Biochemist: The target is acylphosphatase from Chlorobium: MTRRVHLIVSGRVQSVGFRMFIDRAARELQLSGWVKNLTGGNVEVNAQGAAPMIDELIKRAETGPSKSQVTGISIRELEPDSSLSGFSVIF

The starting minibinder is: PSRAELLEEAKRFIEAVEGVVPEENLRLAERYLRLMAESGEDYEAFESIVSSMREFVEGYLRGELDEEELESMRYLFEVIAEYAAAAQ

Structural biologist: Every structure and binding outcome here is a computed prediction, with nothing measured.

Biochemist: The first round mutates the binder's helix 3. What does E55L do?

Structural biologist: It is expected to reduce affinity sharply. Glu55 rests against the target's Ser15 and hydrogen-bonds to it, whereas with leucine the binder has no reliable placement. Leucine cannot hydrogen-bond through its side chain, which may be the problem. The starting design remains our template, the best so far.

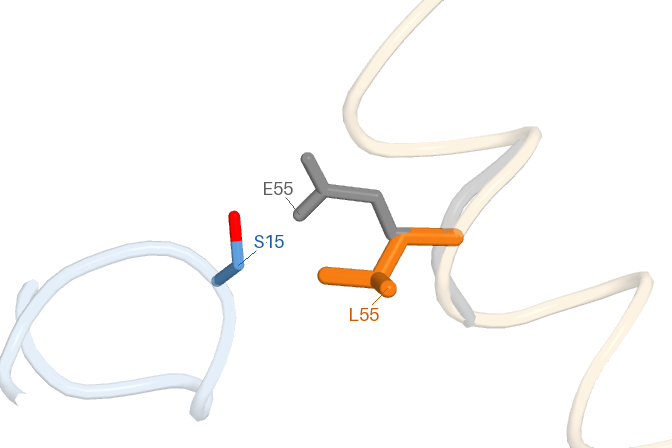
E55L near target Ser15, overlaid on the earlier pose, with the old side chain gray, the new one orange and target residues blue. These views use one predicted model apiece and draw its polar contacts as dashes; the discussion ignores those that don't recur across predictions.

Biochemist: What about E64D, in the loop between helices 3 and 4?

Structural biologist: It scores level with the template and is not kept. Both acids make a backbone hydrogen bond with the target's Lys67, so shortening the side chain seems to matter little.

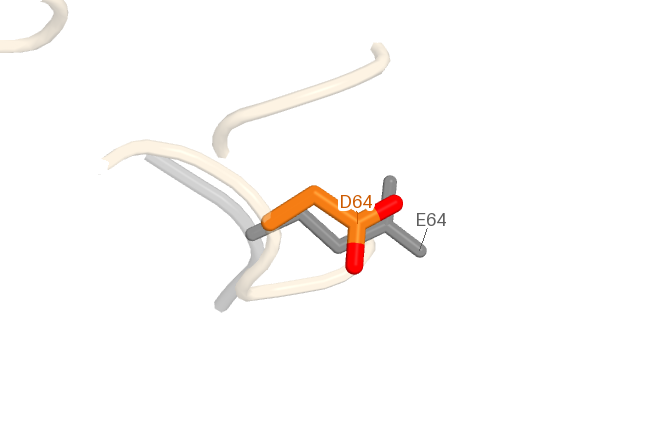
E64D, with no target residue near enough to draw.

Biochemist: And L76W, in helix 4?

Structural biologist: That scores below the template. Tryptophan keeps leucine's contacts with the target's Met20 and Phe91, but its surroundings shift. Binder Phe56 gains contact with target Val16, and binder Ile80 with Phe91, while binder Val79 leaves Phe91 and Glu55 loses its bond to Ser15. The large ring probably crowds the interface, and Leu76 stays.

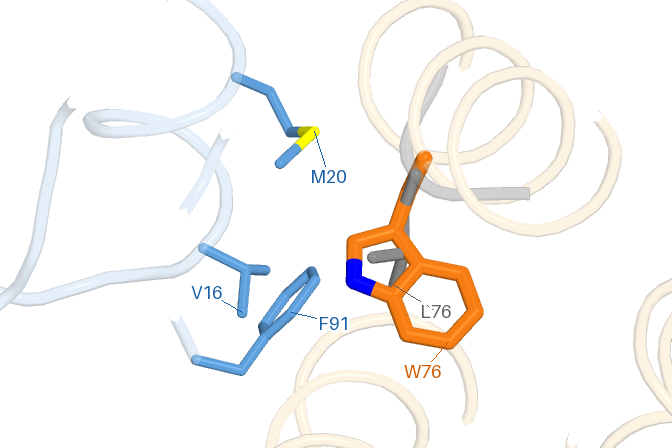
L76W with target Val16, Met20 and Phe91.

Biochemist: How does S48D fare, in helix 3?

Structural biologist: It is expected to enhance affinity. Serine lies against the target's Phe91; aspartate preserves that contact and adds a salt bridge to the target's Arg19. Binder Ala45 also comes to touch Phe91. The new charge pair is the likely benefit, and this design becomes the template.

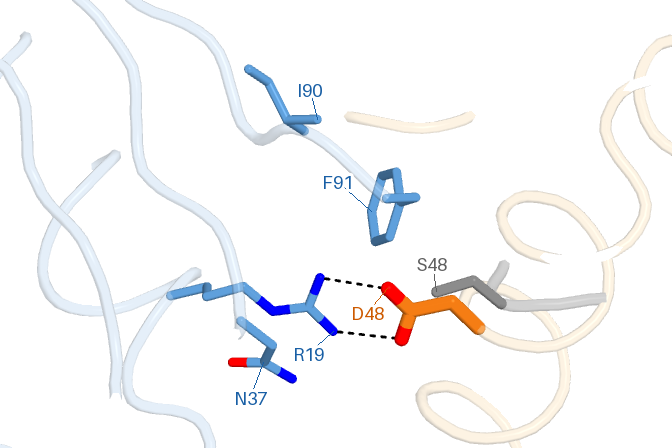
S48D with target Arg19, Asn37, Ile90 and Phe91.

Biochemist: What happens with E82F, in helix 4?

Structural biologist: The mutation is expected to reduce affinity. Glu82 forms a salt bridge with the target's Arg27, while phenylalanine finds no lasting partner. It apparently gives up an electrostatic attraction for nothing in return, so Glu82 is retained.

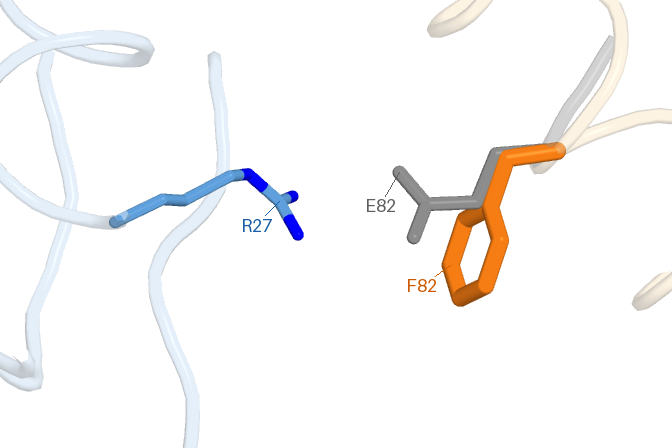
E82F with target Arg27.

Biochemist: Back at position 48, what does D48L give?

Structural biologist: A design that scores far below the template. Leucine still meets the target's Phe91, but the bridge to Arg19 disappears, as does binder Ala45's contact with Phe91. Hydrophobic contact seems a poor substitute for pairing with the arginine.

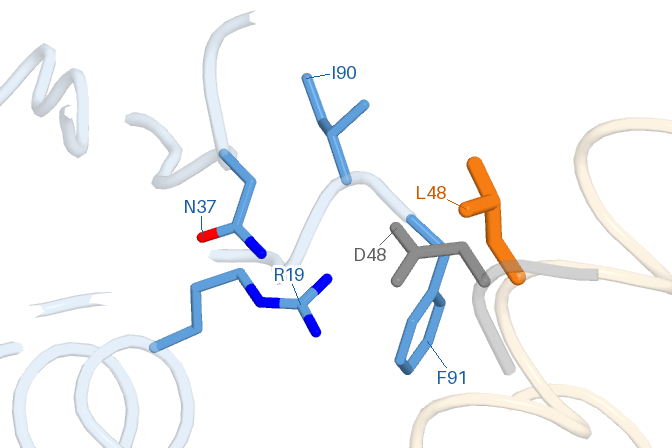
D48L with target Arg19, Asn37, Ile90 and Phe91.

Biochemist: And D48E?

Structural biologist: It scores below the template. Glutamate retains the Arg19 bridge and the Phe91 contact, and even adds a hydrogen bond to the target's Asn37, though binder Tyr75 loses its bond to target Arg27. These contacts don't clearly explain the drop. Perhaps the longer side chain fits less comfortably. Asp48 stays.

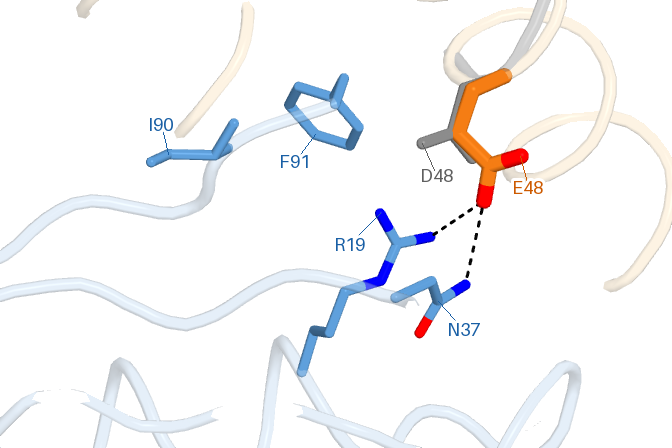
D48E with target Arg19, Asn37, Ile90 and Phe91.

Biochemist: What is the prediction for L76D?

Structural biologist: It is expected to reduce affinity greatly. Leucine nestles against the target's Met20 and Phe91, and with aspartate no dependable complex emerges. Burying a charge between nonpolar groups is costly. Taken with the tryptophan result, this suggests the site prefers a hydrophobic side chain of moderate size.

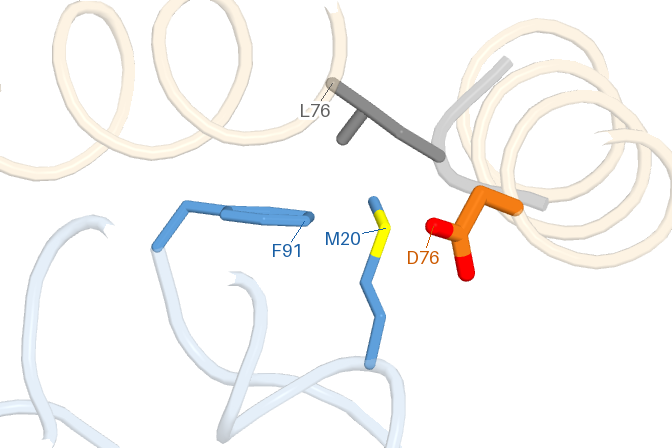
L76D with target Met20 and Phe91.

Biochemist: In the loop again, how does E64K compare?

Structural biologist: It scores far below the template. Glu64 only grazes the target's Lys67 in the current model, yet lysine here leaves the binding arrangement uncertain. Repulsion from a target face that carries Lys67 and Arg24 could contribute, although so light a contact doesn't establish that.

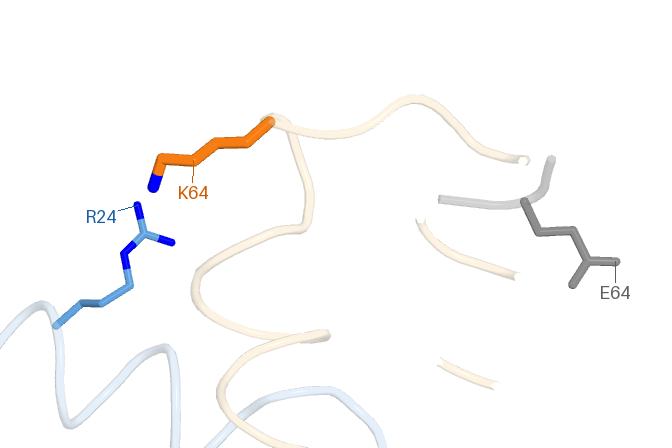
E64K near target Arg24, overlaid on the earlier pose.

Biochemist: What about E64Y?

Structural biologist: Tyrosine is expected to reduce affinity steeply. Glutamate's faint contact with target Lys67 gives way to a model with no trustworthy docking. Since tyrosine is neutral, repulsion cannot be the general explanation. Losing the acid may be what matters, and the template keeps Glu64.

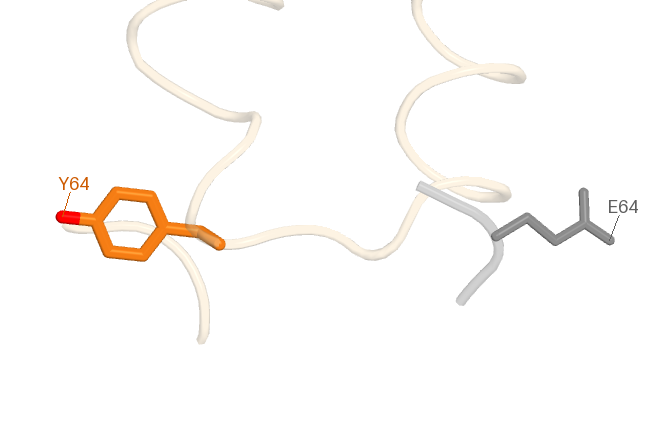
E64Y overlaid on the earlier pose, with no target residue within drawing range.

Biochemist: The next round is E55D. How does it come out?

Structural biologist: It scores above the template and replaces it. Aspartate touches and hydrogen-bonds to the target's Ser15 just as glutamate does, so the contacts alone don't account for the gain. A shorter, less flexible acid may hold the same bond at a lower cost in freedom of movement. The template now carries Asp48 and Asp55.

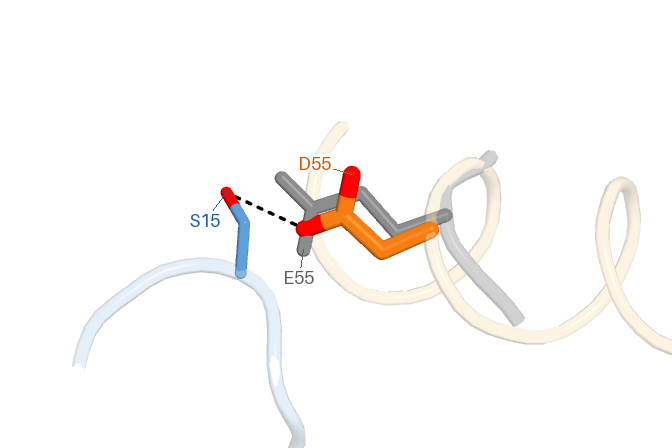
E55D with target Ser15.

Biochemist: What does D48I do to that design?

Structural biologist: It is expected to reduce affinity substantially. Aspartate's bridge to target Arg19 and contact with Phe91 are replaced by a complex that cannot be modelled with confidence. Like leucine, isoleucine offers the arginine no polar partner, which plausibly explains why it is passed over.

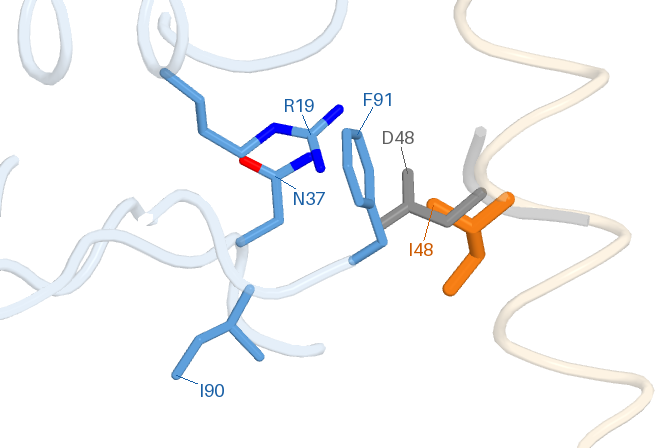
D48I with target Arg19, Asn37, Ile90 and Phe91.

Biochemist: And E82K?

Structural biologist: Lysine scores below the template. In place of glutamate's salt bridge, it puts a positive charge beside the target's Arg27. Binder Glu71 gains contact with target Arg24, but apparently that doesn't compensate. Both mutations at position 82 remove the bridge, which argues for keeping the acid.

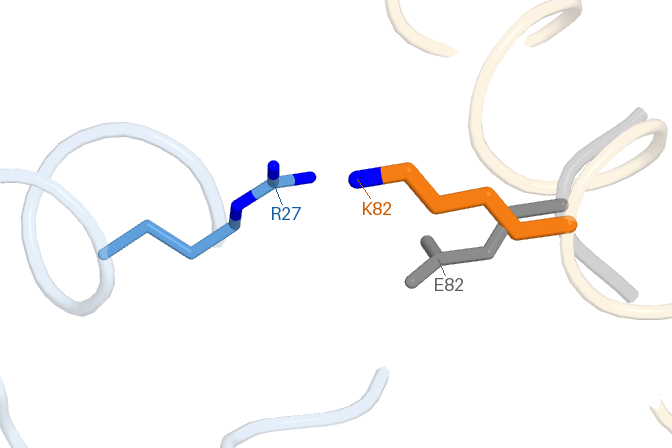
E82K with target Arg27.

Biochemist: How about A45Q, in helix 3?

Structural biologist: Affinity is expected to stay about the same. Glutamine touches the target's Phe91 as alanine does, and elsewhere binder Glu68 picks up a salt bridge to target Arg24, with no evident net benefit. The position seems to have room for a larger polar residue, but Ala45 remains.

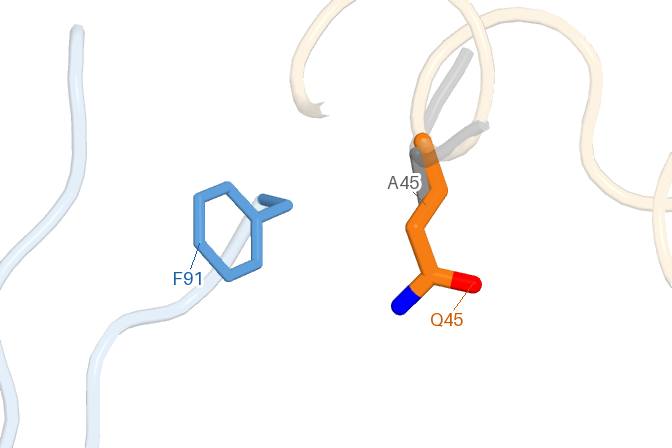
A45Q with target Phe91.

Biochemist: What comes of S72L, in helix 4?

Structural biologist: This mutation is expected to enhance affinity. Serine hydrogen-bonds to the target's Arg24, whereas leucine settles against its Met20 and Phe21. Covering those nonpolar side chains is probably worth more than the lost bond, since water can satisfy an exposed arginine. Leu72 joins Asp48 and Asp55 in the template.

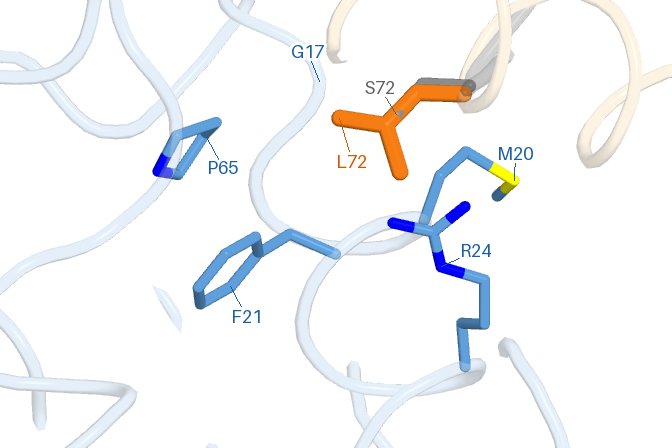
S72L with target Gly17, Met20, Phe21, Arg24 and Pro65.

Biochemist: How does D48V perform in that template?

Structural biologist: It scores far below it. Valine maintains contact with the target's Phe91 but cannot bridge to Arg19, and binder Glu68 loses a hydrogen bond to target Ser66. Even a small hydrophobic residue fares poorly, pointing to the missing charge more than to bulk. Asp48 is retained.

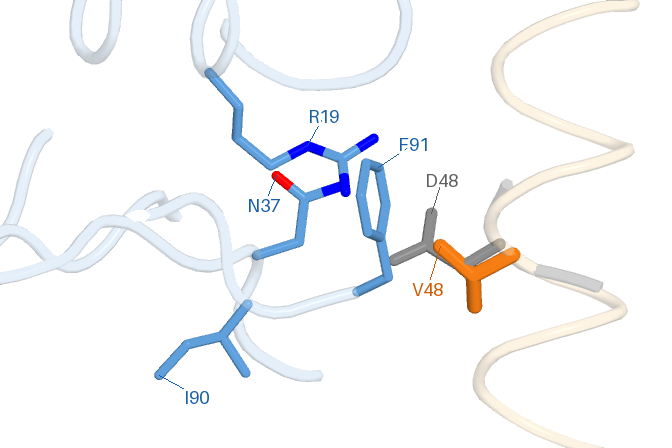
D48V with target Arg19, Asn37, Ile90 and Phe91.

Biochemist: What is the result for E64G?

Structural biologist: Glycine is expected to reduce affinity severely. Glu64 has a backbone hydrogen bond with the target's Lys67, while the mutant has no convincing bound position. Glycine may loosen the loop, but the common thread with lysine and tyrosine is the lost negative charge. Aspartate's level result fits that inference, though the direct contacts leave the cause open. Glu64 stays.

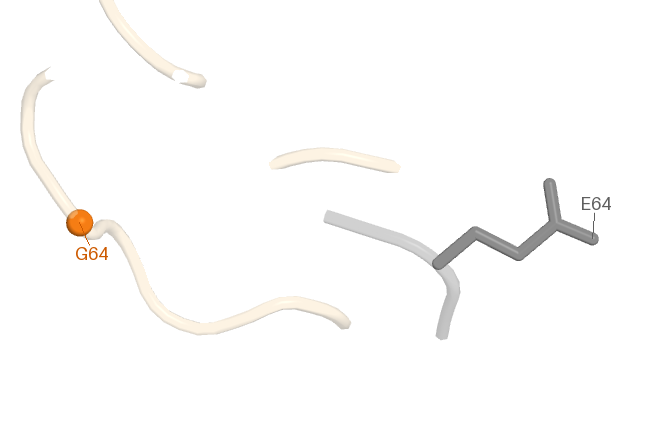
E64G overlaid on the earlier pose, with no target residue close enough to show.

Biochemist: And Y75H, in helix 4?

Structural biologist: It scores on a par with the template and is not adopted. Both rings lie against the target's Met20, Asp23 and Arg24 and hydrogen-bond to Asp23. Only tyrosine also bonds to Arg27, so that link looks dispensable, at least with histidine here.

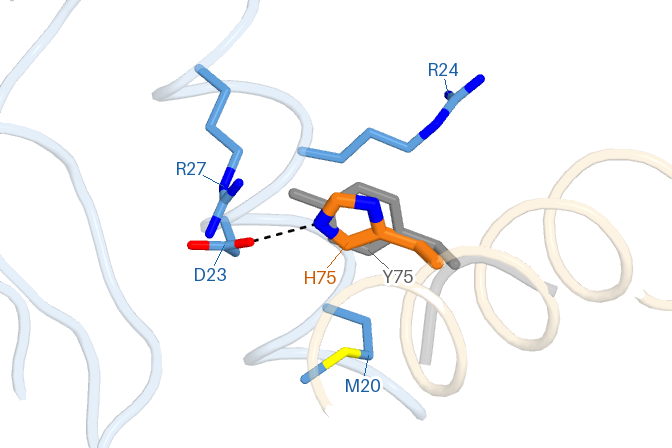
Y75H with target Met20, Asp23, Arg24 and Arg27.

Biochemist: Which design is best overall?

Structural biologist: The one combining S48D, E55D and S72L. It scores far above the starting design, and its interface is predicted with confidence.

Its sequence is: PSRAELLEEAKRFIEAVEGVVPEENLRLAERYLRLMAESGEDYEAFEDIVSSMRDFVEGYLRGELDEEELELMRYLFEVIAEYAAAAQ

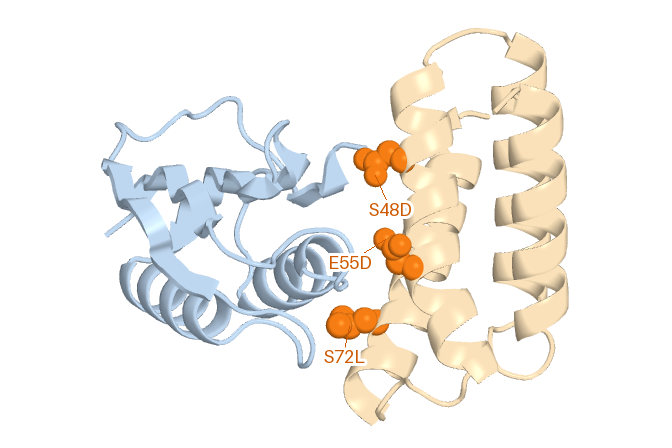
The whole final complex, with the target pale blue, the binder pale orange and side chains that differ from the start as orange spheres.

Biochemist: So what does this target want from a binder?

Structural biologist: The predictions favor a hydrophobic core flanked by acids. Binder Leu72, Leu76 and Phe56 cover the target's Met20, with Leu72 also reaching Phe21. The target's Phe91 is surrounded by binder Ala45, Asp48, Ile49, Leu76, Val79 and Tyr83. Leucine is preferred to serine at binder position 72, and to tryptophan or aspartate at 76.

Around that core, the models favor aspartate at binder position 48 for the target's Arg19, aspartate at 55 for Ser15, and glutamate at 82 for Arg27. Length counts as well as charge, since aspartate scores above glutamate at both 48 and 55. Loop position 64 accepts either acid. Nearby, binder Asp66, Glu68, Glu69 and Glu71 engage the target's Ser66, Lys67 and Arg24, though none is mutated in these rounds. There is some latitude at binder position 45, which takes alanine or glutamine, and at 75, which takes tyrosine or histidine.

The predictions argue against swapping the acids at 48, 55, 64 or 82 for hydrophobic residues, placing lysine at 64 or 82, using glycine at 64, or putting a charge or an oversized ring at 76.